Side-chain changes in a minibinder against a putative acetyltransferase

The target is a putative acetyltransferase from Enterobacteriaceae, possibly one domain of a larger protein. Its site spans one face of a helix, the neighboring strands and nearby loops.

Target sequence: MNRWVFCQNRASREEIVEHFNRCDPLFIASISERIALQDYAQKIVARAWRSEAWQNNTLTGLVAAYYNTQRQQGFITNVSVLPDAQHCGMGSQLLIQSIAHLHSQGVTEINLEVDKNNVSAQRLYLKHGFTFGIANGSKITMTLQREKTT

Starting minibinder: SEAEDEADFQTYARAVRKAKTPEGIAMVIFLLMYIPALRKFLGRLLAEARKRGVSDAEVRRLYDKFANQ

Computed backbone of the complex, before any changes:
Amino acid sequence: MNRWVFCQNRASREEIVEHFNRCDPLFIASISERIALQDYAQKIVARAWRSEAWQNNTLTGLVAAYYNTQRQQGFITNVSVLPDAQHCGMGSQLLIQSIAHLHSQGVTEINLEVDKNNVSAQRLYLKHGFTFGIANGSKITMTLQREKTT
Amino acid sequence: SEAEDEADFQTYARAVRKAKTPEGIAMVIFLLMYIPALRKFLGRLLAEARKRGVSDAEVRRLYDKFANQ
């Protein structure tokens, strides 16, 4: 069984585009309706902190987040894992790393959006303490508040 | 295993306890229903919702509303 190598901020724009092209076509169609994949990948490379999983020189999993330390807010823009690596805990590990980094930067509130029909992703986020927020069309906001209790 | 199923269920029970709205509570229950191995816990999760003041009838109403959108 192959092992993953975890990296931060390693992938190029082209490697991220290649990763997206290997993802579930419905996931990619949703992104492509709003923004060209190259432009989305470029914004991620330029602005996001990334938790990445690599297997055999292939970008297999990607969590990308923006954050504002002055407002103590983070936004996870992308969580994607190649189909062959799903259900193996990779999404959980990448998400743990992203949350830990955002917390280390003083972020106390992390938000994301998920399709209301994306049961697998919603389940993942619940396991990590995210709670449901408002629905907006086909999307639902989910939020993680940093707990301050001992 | 039963222990793994119980741990998974506790994730959903915690989510019901933390939800801020009846809609949020109902969404957690909807997610549990999509997972065959956990459907056996539906009664227990509904009990958590009742502790939050959300009746079985309200959960059913919200489910019907959600499913018809």
């Amino acid at each position: 069984m192959n092992r993953w190598v975890f990296c931060q901020n390693r992938a190029s724009r082209e490697e991220i585009v290649e990763h997206f092209n290997r993802c579930d076509p419905l996931f990619i169609a949703s992104i492509s309706e709003r923004i060209a994949l190259q432009d989305y990948a470029q914004k991620i490379v330029a602005r996001a902190w990334r938790s990445e999983a690599w297997q055999n020189n292939t970008l297999t999993g990607l969590v990308a987040a923006y954050y504002n330390t002055q407002r103590q807010q983070g936004f996870i823009t992308n969580v994607s894992v190649l189909p062959d690596a799903q259900h193996c805990g990779m999404g959980s590990q990448l998400l743990i790393q992203s949350i830990a980094h955002l917390h280390s930067q003083g972020v106390t509130e992390i938000n994301l959006e998920v399709d209301k029909n994306n049961v697998s992703a919603q389940r993942l986020y619940l396991k990590h303490g995210f709670t449901f927020g408002i629905a907006n069309g086909s999307k639902i906001t989910m939020t993680l508040q940093r707990e301050k209790t001992t | 295993s039963e222990a793994e199923d119980e741990a998974d269920f506790q994730t959903y029970a915690r989510a019901v306890r933390k939800a801020k709205t009846p809609e949020g509570i109902a969404m957690v229950i909807f997610l549990l229903m999509y997972i065959p191995a956990l459907r056996k816990f539906l009664g227990r999760l509904l009990a958590e919702a009742r502790k939050r003041g959300v009746s079985d009838a309200e959960v059913r109403r919200l489910y019907d509303k959600f499913a018809n959108q």

The binder has 69 residues, so every residue numbered above 100 belongs to the target. The target's V119, L126 and F132 form a hydrophobic patch bordered by charged K116, R123, K127 and E147. All structures and binding outcomes here come from computation, not measurement. Each mutant is made from, and compared with, the current lead, meaning the best design up to that point.

1. What does G24N do in the binder's second helix? Prediction: The change is computed to be strongly favorable. Glycine only grazes F132, whereas asparagine rests against that ring and hydrogen-bonds to the backbone of G133. Binder L31 also gains contact with R123. A short amide probably suits this spot because it can reach the strand's main chain while staying close to the ring. This mutant becomes the current lead.

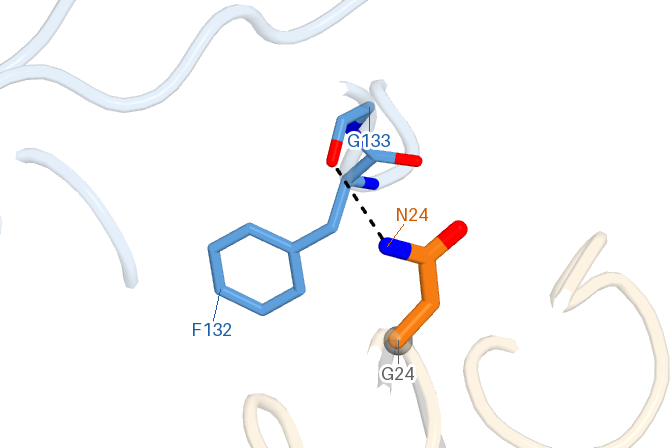
G24N beside F132 and G133, with the old side chain in gray, the new one in orange and target residues in blue. These views use one predicted model apiece and draw its polar contacts as dashes; the text follows the consensus of the predictions, so the two can differ.

2. How does Y12L fare in the first helix? Prediction: It is computed to be unfavorable. Tyrosine lies against L126 and hydrogen-bonds to R123. Leucine loses the bond and hardly reaches L126, which binder L31 also stops contacting. Poorer coverage of the hydrophobic patch is a likely cause, and Y12 stays.

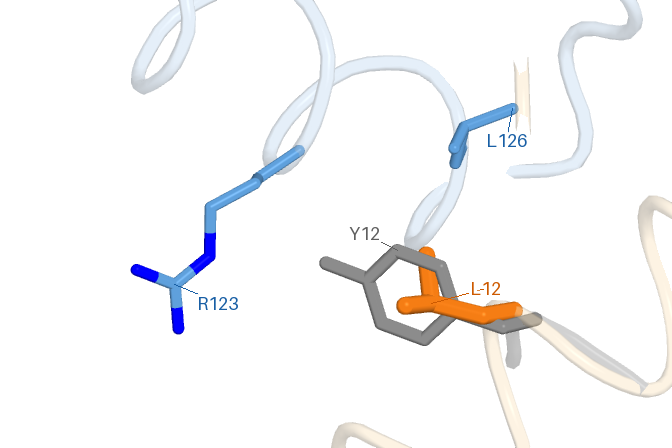
Y12L with target R123 and L126.

3. What happens with N24S/M27I in the second helix? Prediction: Together they are computed to be strongly unfavorable. In the current lead, N24 engages F132 and G133 while M27 covers F132 and A135. The mutant cannot be placed reliably on the target. Shorter side chains may fail to reach the strand, but neither change can be blamed individually, and both are dropped.

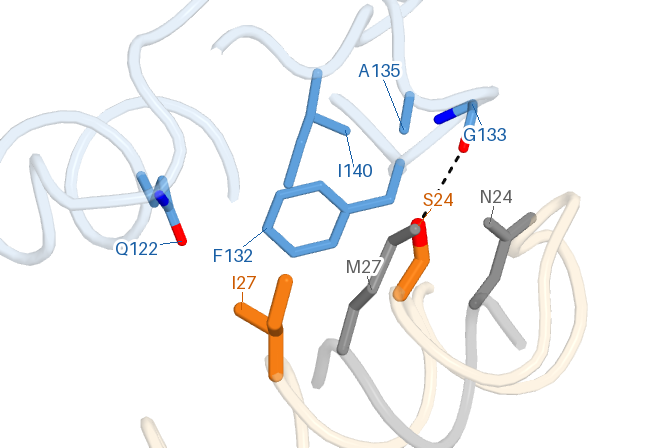
N24S/M27I with target Q122, F132, G133, A135 and I140.

4. What is the effect of D8E in the first helix? Prediction: This change is computed to be favorable. Although D8 pairs with R123 in the starting design, it only brushes it in the current lead. Glutamate carries the same charge one carbon farther out and forms a salt bridge. That appears to outweigh losing binder T11's contact with L126 and Y12's hydrogen bond to R123. E8 joins N24 in the current lead.

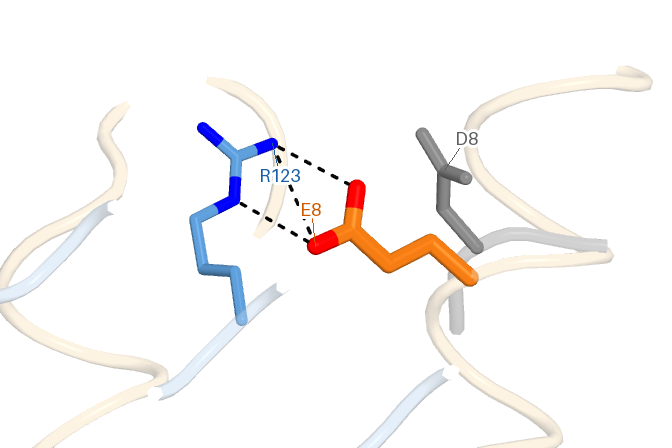
D8E with target R123.

5. How does N24R compare? Prediction: Arginine here is computed to be unfavorable. It lies along F132 and G133 but lacks asparagine's backbone hydrogen bond. Elsewhere, binder E8 gains K127, L31 trades R123 for F132, and I35 loses V119. The result suggests that touching the strand does not replace bonding to it, and N24 is kept.

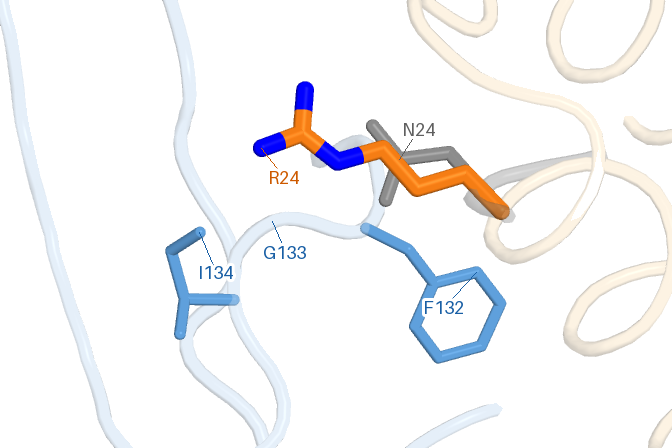
N24R with target F132, G133 and I134.

6. What follows from E8Y? Prediction: The mutant is computed to be strongly unfavorable. No dependable binding arrangement emerges, so tyrosine's contacts are unknown. A bulky, neutral ring cannot reproduce glutamate's salt bridge with R123, which plausibly explains the loss. The current lead keeps E8.

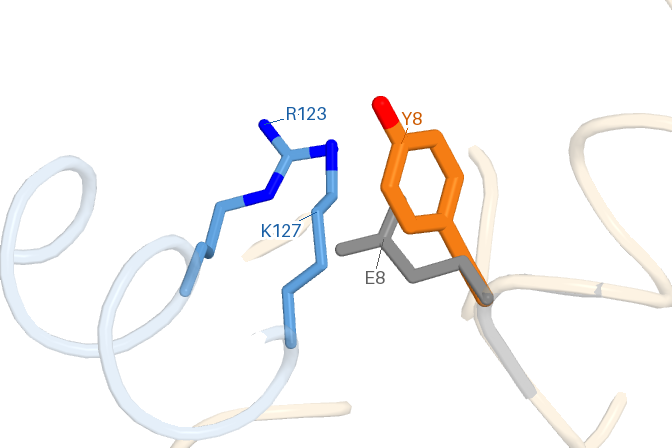
E8Y, laid onto the current lead's pose, with target R123 and K127.

7. What does L31M do in the second helix? Prediction: It is computed to be about neutral. Methionine meets V119, Q122, R123 and L126 just as leucine does, so either nonpolar chain seems to fill this central space. Added contacts from binder T11 to L126, Y12 to R123 and M27 to I140 bring no clear benefit. L31 remains.

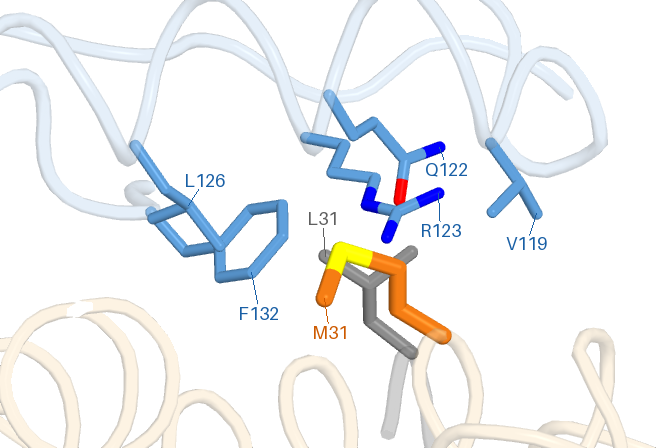
L31M among target V119, Q122, R123, L126 and F132.

8. How does N24L/N68Y, spanning the second and fourth helices, turn out? Prediction: The pair is computed to be strongly unfavorable. Before the changes, N24 bonds to G133 and N68 only skims K116; afterward, the binder's placement is uncertain. Leucine's side chain cannot hydrogen-bond, making it a reasonable suspect, but the added tyrosine could also contribute. Neither is carried forward.

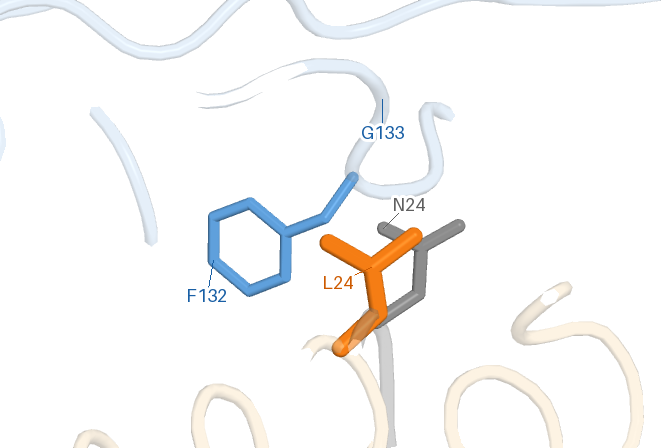
N24L with target F132 and G133.

9. What about I35T, in the loop after the second helix? Prediction: The effect is computed to be roughly neutral. Isoleucine touches V119 and R123, while the smaller threonine keeps only R123. Binder E8 gains K127, A15 gains L126, and L31 shifts from L126 to F132. These adjustments may offset one another, and I35 is retained.

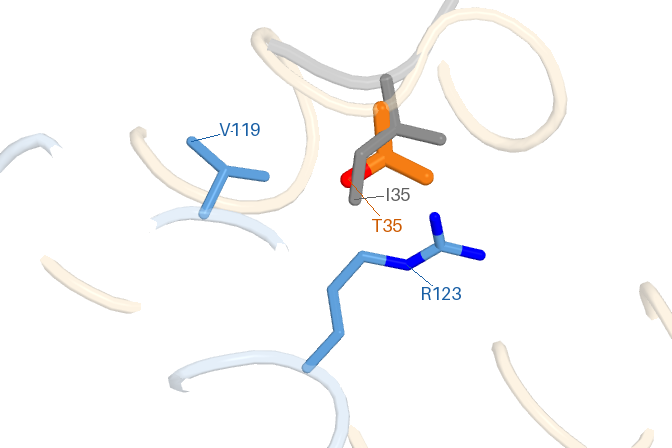
I35T with target V119 and R123.

10. What results from Y12Q? Prediction: Glutamine here is computed to be strongly unfavorable. Tyrosine sits against L126 in the current lead, whereas the mutant has no trustworthy pose. Taken with Y12L, this suggests that a broad aromatic ring covers this part of the patch better than a smaller side chain, polar or not. Y12 stays.

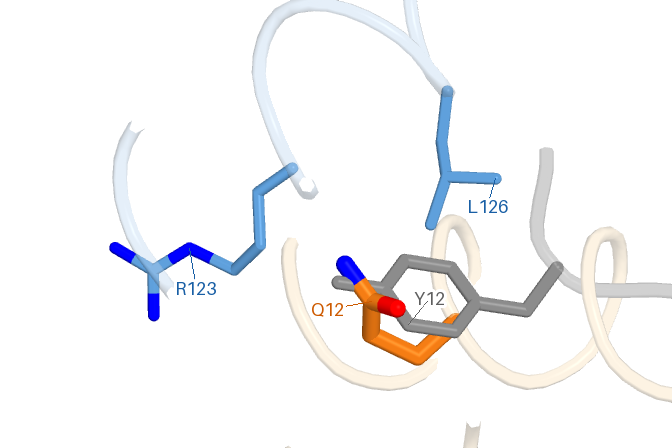
Y12Q with target R123 and L126.

11. How do the changes E8D/I35T behave together? Prediction: The combination is computed to be unfavorable. Aspartate gives up the R123 salt bridge and makes no lasting target contact. Threonine loses V119 but touches and hydrogen-bonds to R123, while binder T11 and A15 gain L126. Because I35T alone is about neutral, the shortened acid is the likelier cause. The current lead is unchanged.

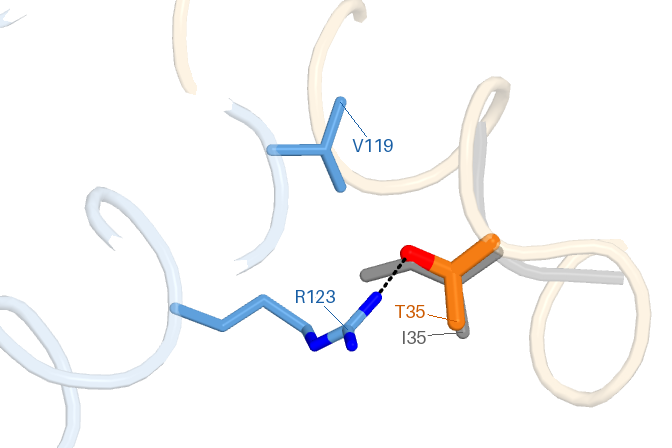
The I35T change of E8D/I35T, with target V119 and R123.

12. What does K18Q do in the first helix? Prediction: It is computed to make little difference. Lysine contacts T131 and forms a salt bridge with E147, while glutamine merely grazes T131. This charge pair seems dispensable, perhaps because water competes for it at the rim of the site. K18 is left in place.

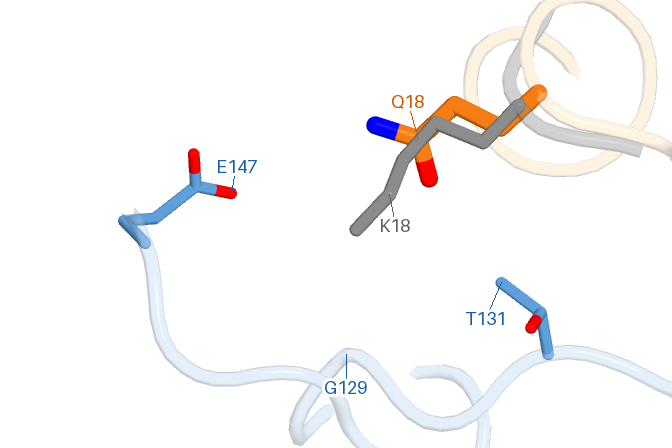
K18Q with target G129, T131 and E147.

13. How does L31R fare? Prediction: This change is computed to be strongly unfavorable. Arginine keeps V119 and Q122, adds F132, and hydrogen-bonds to Q122 and the K116 backbone, but it leaves R123 and L126. Although binder E8 gains K127, M27 loses A135, I35 loses V119, and F66 loses its backbone bond to K116. A positive charge within the hydrophobic patch, close to R123, probably costs more than the new bonds return. L31 is kept.

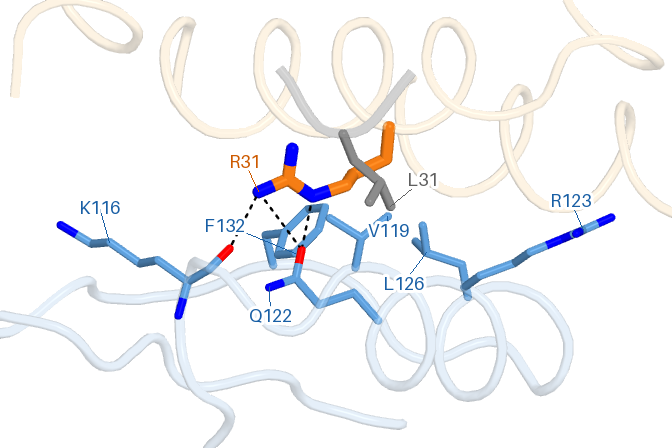
L31R among target K116, V119, Q122, R123, L126 and F132.

14. What comes of V28M in the second helix? Prediction: The mutant is computed to be unfavorable. Valine contacts F132, and methionine extends to L126 as well. Binder T11 also gains L126, while L31 loses it. The longer chain may crowd its neighbor, though the contacts alone do not settle the cause. V28 remains.

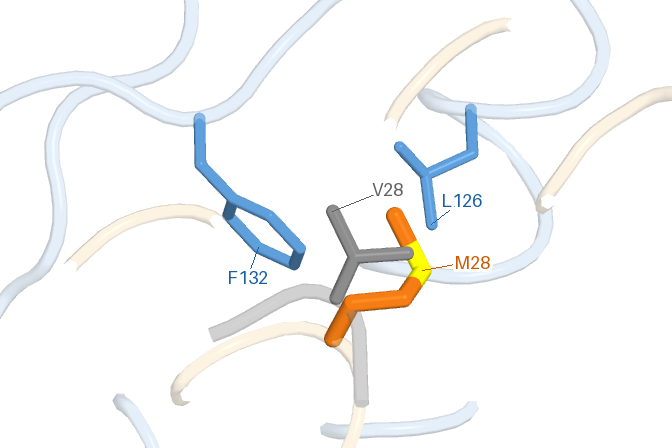
V28M with target L126 and F132.

15. What happens with E8N/Y34F, across the first and second helices? Prediction: These changes are computed to be strongly unfavorable. The current lead pairs E8 with R123 and sets Y34 against V119, but the mutant finds no convincing placement. Losing the negative charge fits the other results at position 8, although removal of the tyrosine hydroxyl is not tested separately. Both changes are set aside.

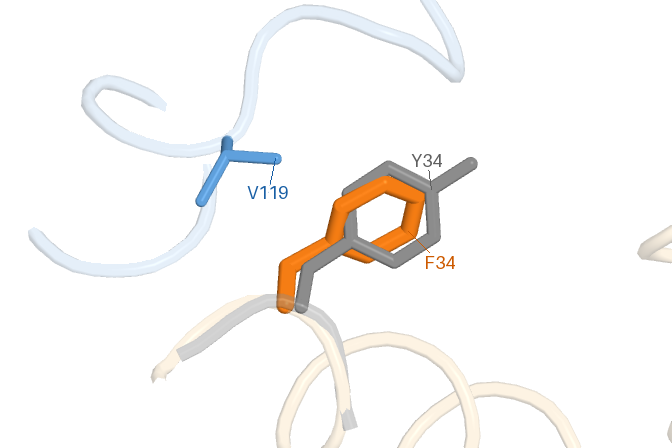
Y34F, with the mutant laid onto the current lead's pose, beside target V119.

16. How does Y34Q/F66H, in the second and fourth helices, compare? Prediction: The pair is computed to be favorable. Glutamine preserves tyrosine's contact with V119. Histidine, like phenylalanine, touches K116 and bonds to it through the binder backbone, but it no longer reaches I140. The contacts do not explain the gain, and neither change can take sole credit. Smaller polar groups may simply suit this edge. Both enter the current lead.

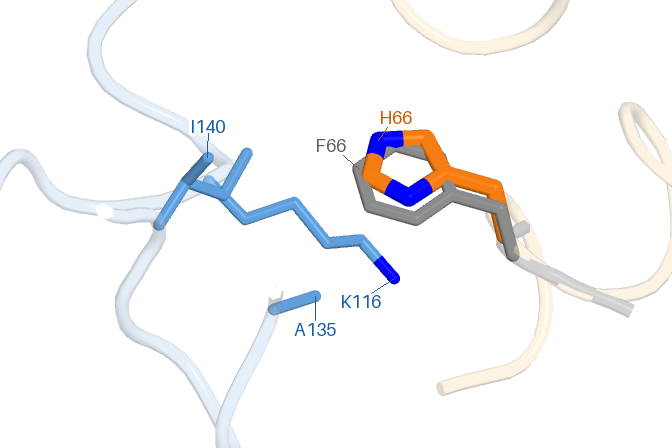
F66H with target K116, A135 and I140.

17. What is the effect of M27G? Prediction: Glycine here is computed to be unfavorable. Methionine spans F132 and A135, whereas glycine scarcely meets F132, and binder L31 loses R123. Removing the side chain likely leaves nonpolar surface uncovered and may also loosen the helix. M27 is retained.

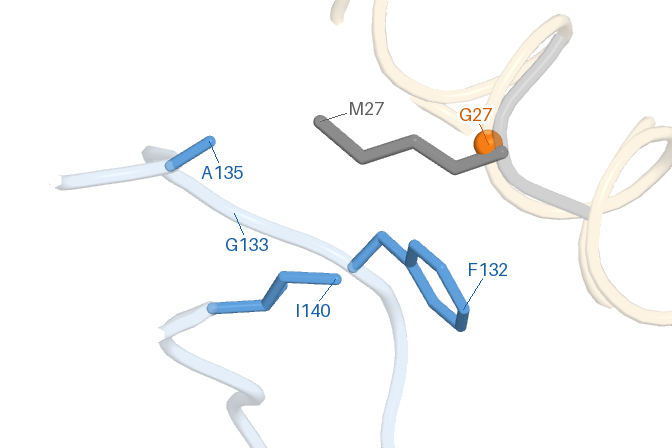
M27G with target F132, G133, A135 and I140.

18. What does A67Q do in the fourth helix? Prediction: The outcome is computed to be essentially neutral. Alanine's backbone hydrogen-bonds to K116, while glutamine makes only glancing contact. That bond may matter little because neighboring binder H66 also holds K116. A67 stays.

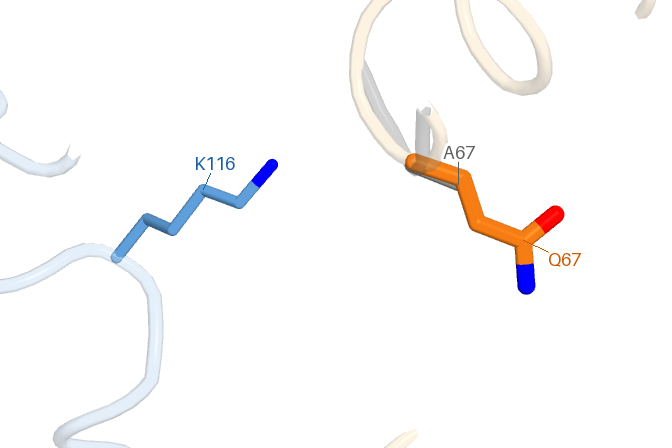
A67Q with target K116.

19. How does I35M turn out? Prediction: It is computed to be about level with the current lead. Methionine keeps isoleucine's contact with R123 and loses the one with V119. As with threonine, this suggests that the loop position need not reach V119. I35 is kept.

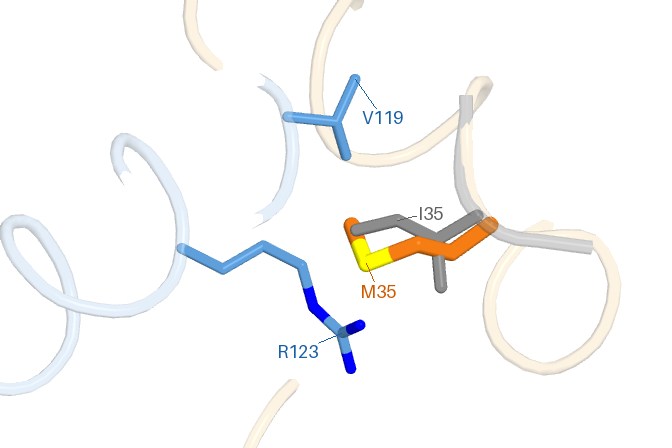
I35M with target V119 and R123.

The best design overall is mutant 16, which carries D8E/G24N/Y34Q/F66H. Relative to the start, this set is computed to be strongly favorable, and its interface is predicted with confidence.

Final sequence: SEAEDEAEFQTYARAVRKAKTPENIAMVIFLLMQIPALRKFLGRLLAEARKRGVSDAEVRRLYDKHANQ

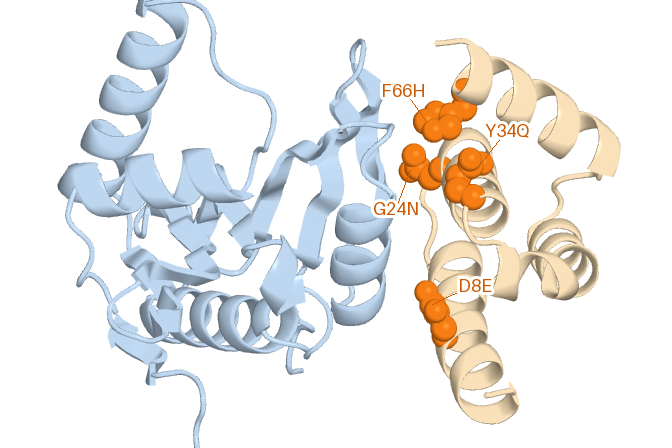
The final complex, with the target in pale blue, the binder in pale orange and the D8E/G24N/Y34Q/F66H side chains as orange spheres.

What does this target want from a binder? The predictions favor a hydrophobic center flanked by polar side chains of suitable length. On one side, asparagine at binder position 24 lies against F132 and bonds to the G133 backbone. On the other, glutamate at 8 reaches R123 more dependably than aspartate. Between them, the favored residues are tyrosine at 12 over L126, methionine at 27 across F132 and A135, compact valine at 28, and leucine or methionine at 31 against the target helix.

At the edge near V119 and K116, glutamine at 34 and histidine at 66 are favored as a pair, while positions 18, 35 and 67 tolerate the single changes tried. The predictions argue against shortening or neutralizing the acid at 8, giving up the backbone bond made by 24, replacing the ring at 12, stripping the side chain from 27, lengthening 28 to methionine, or placing arginine at 31.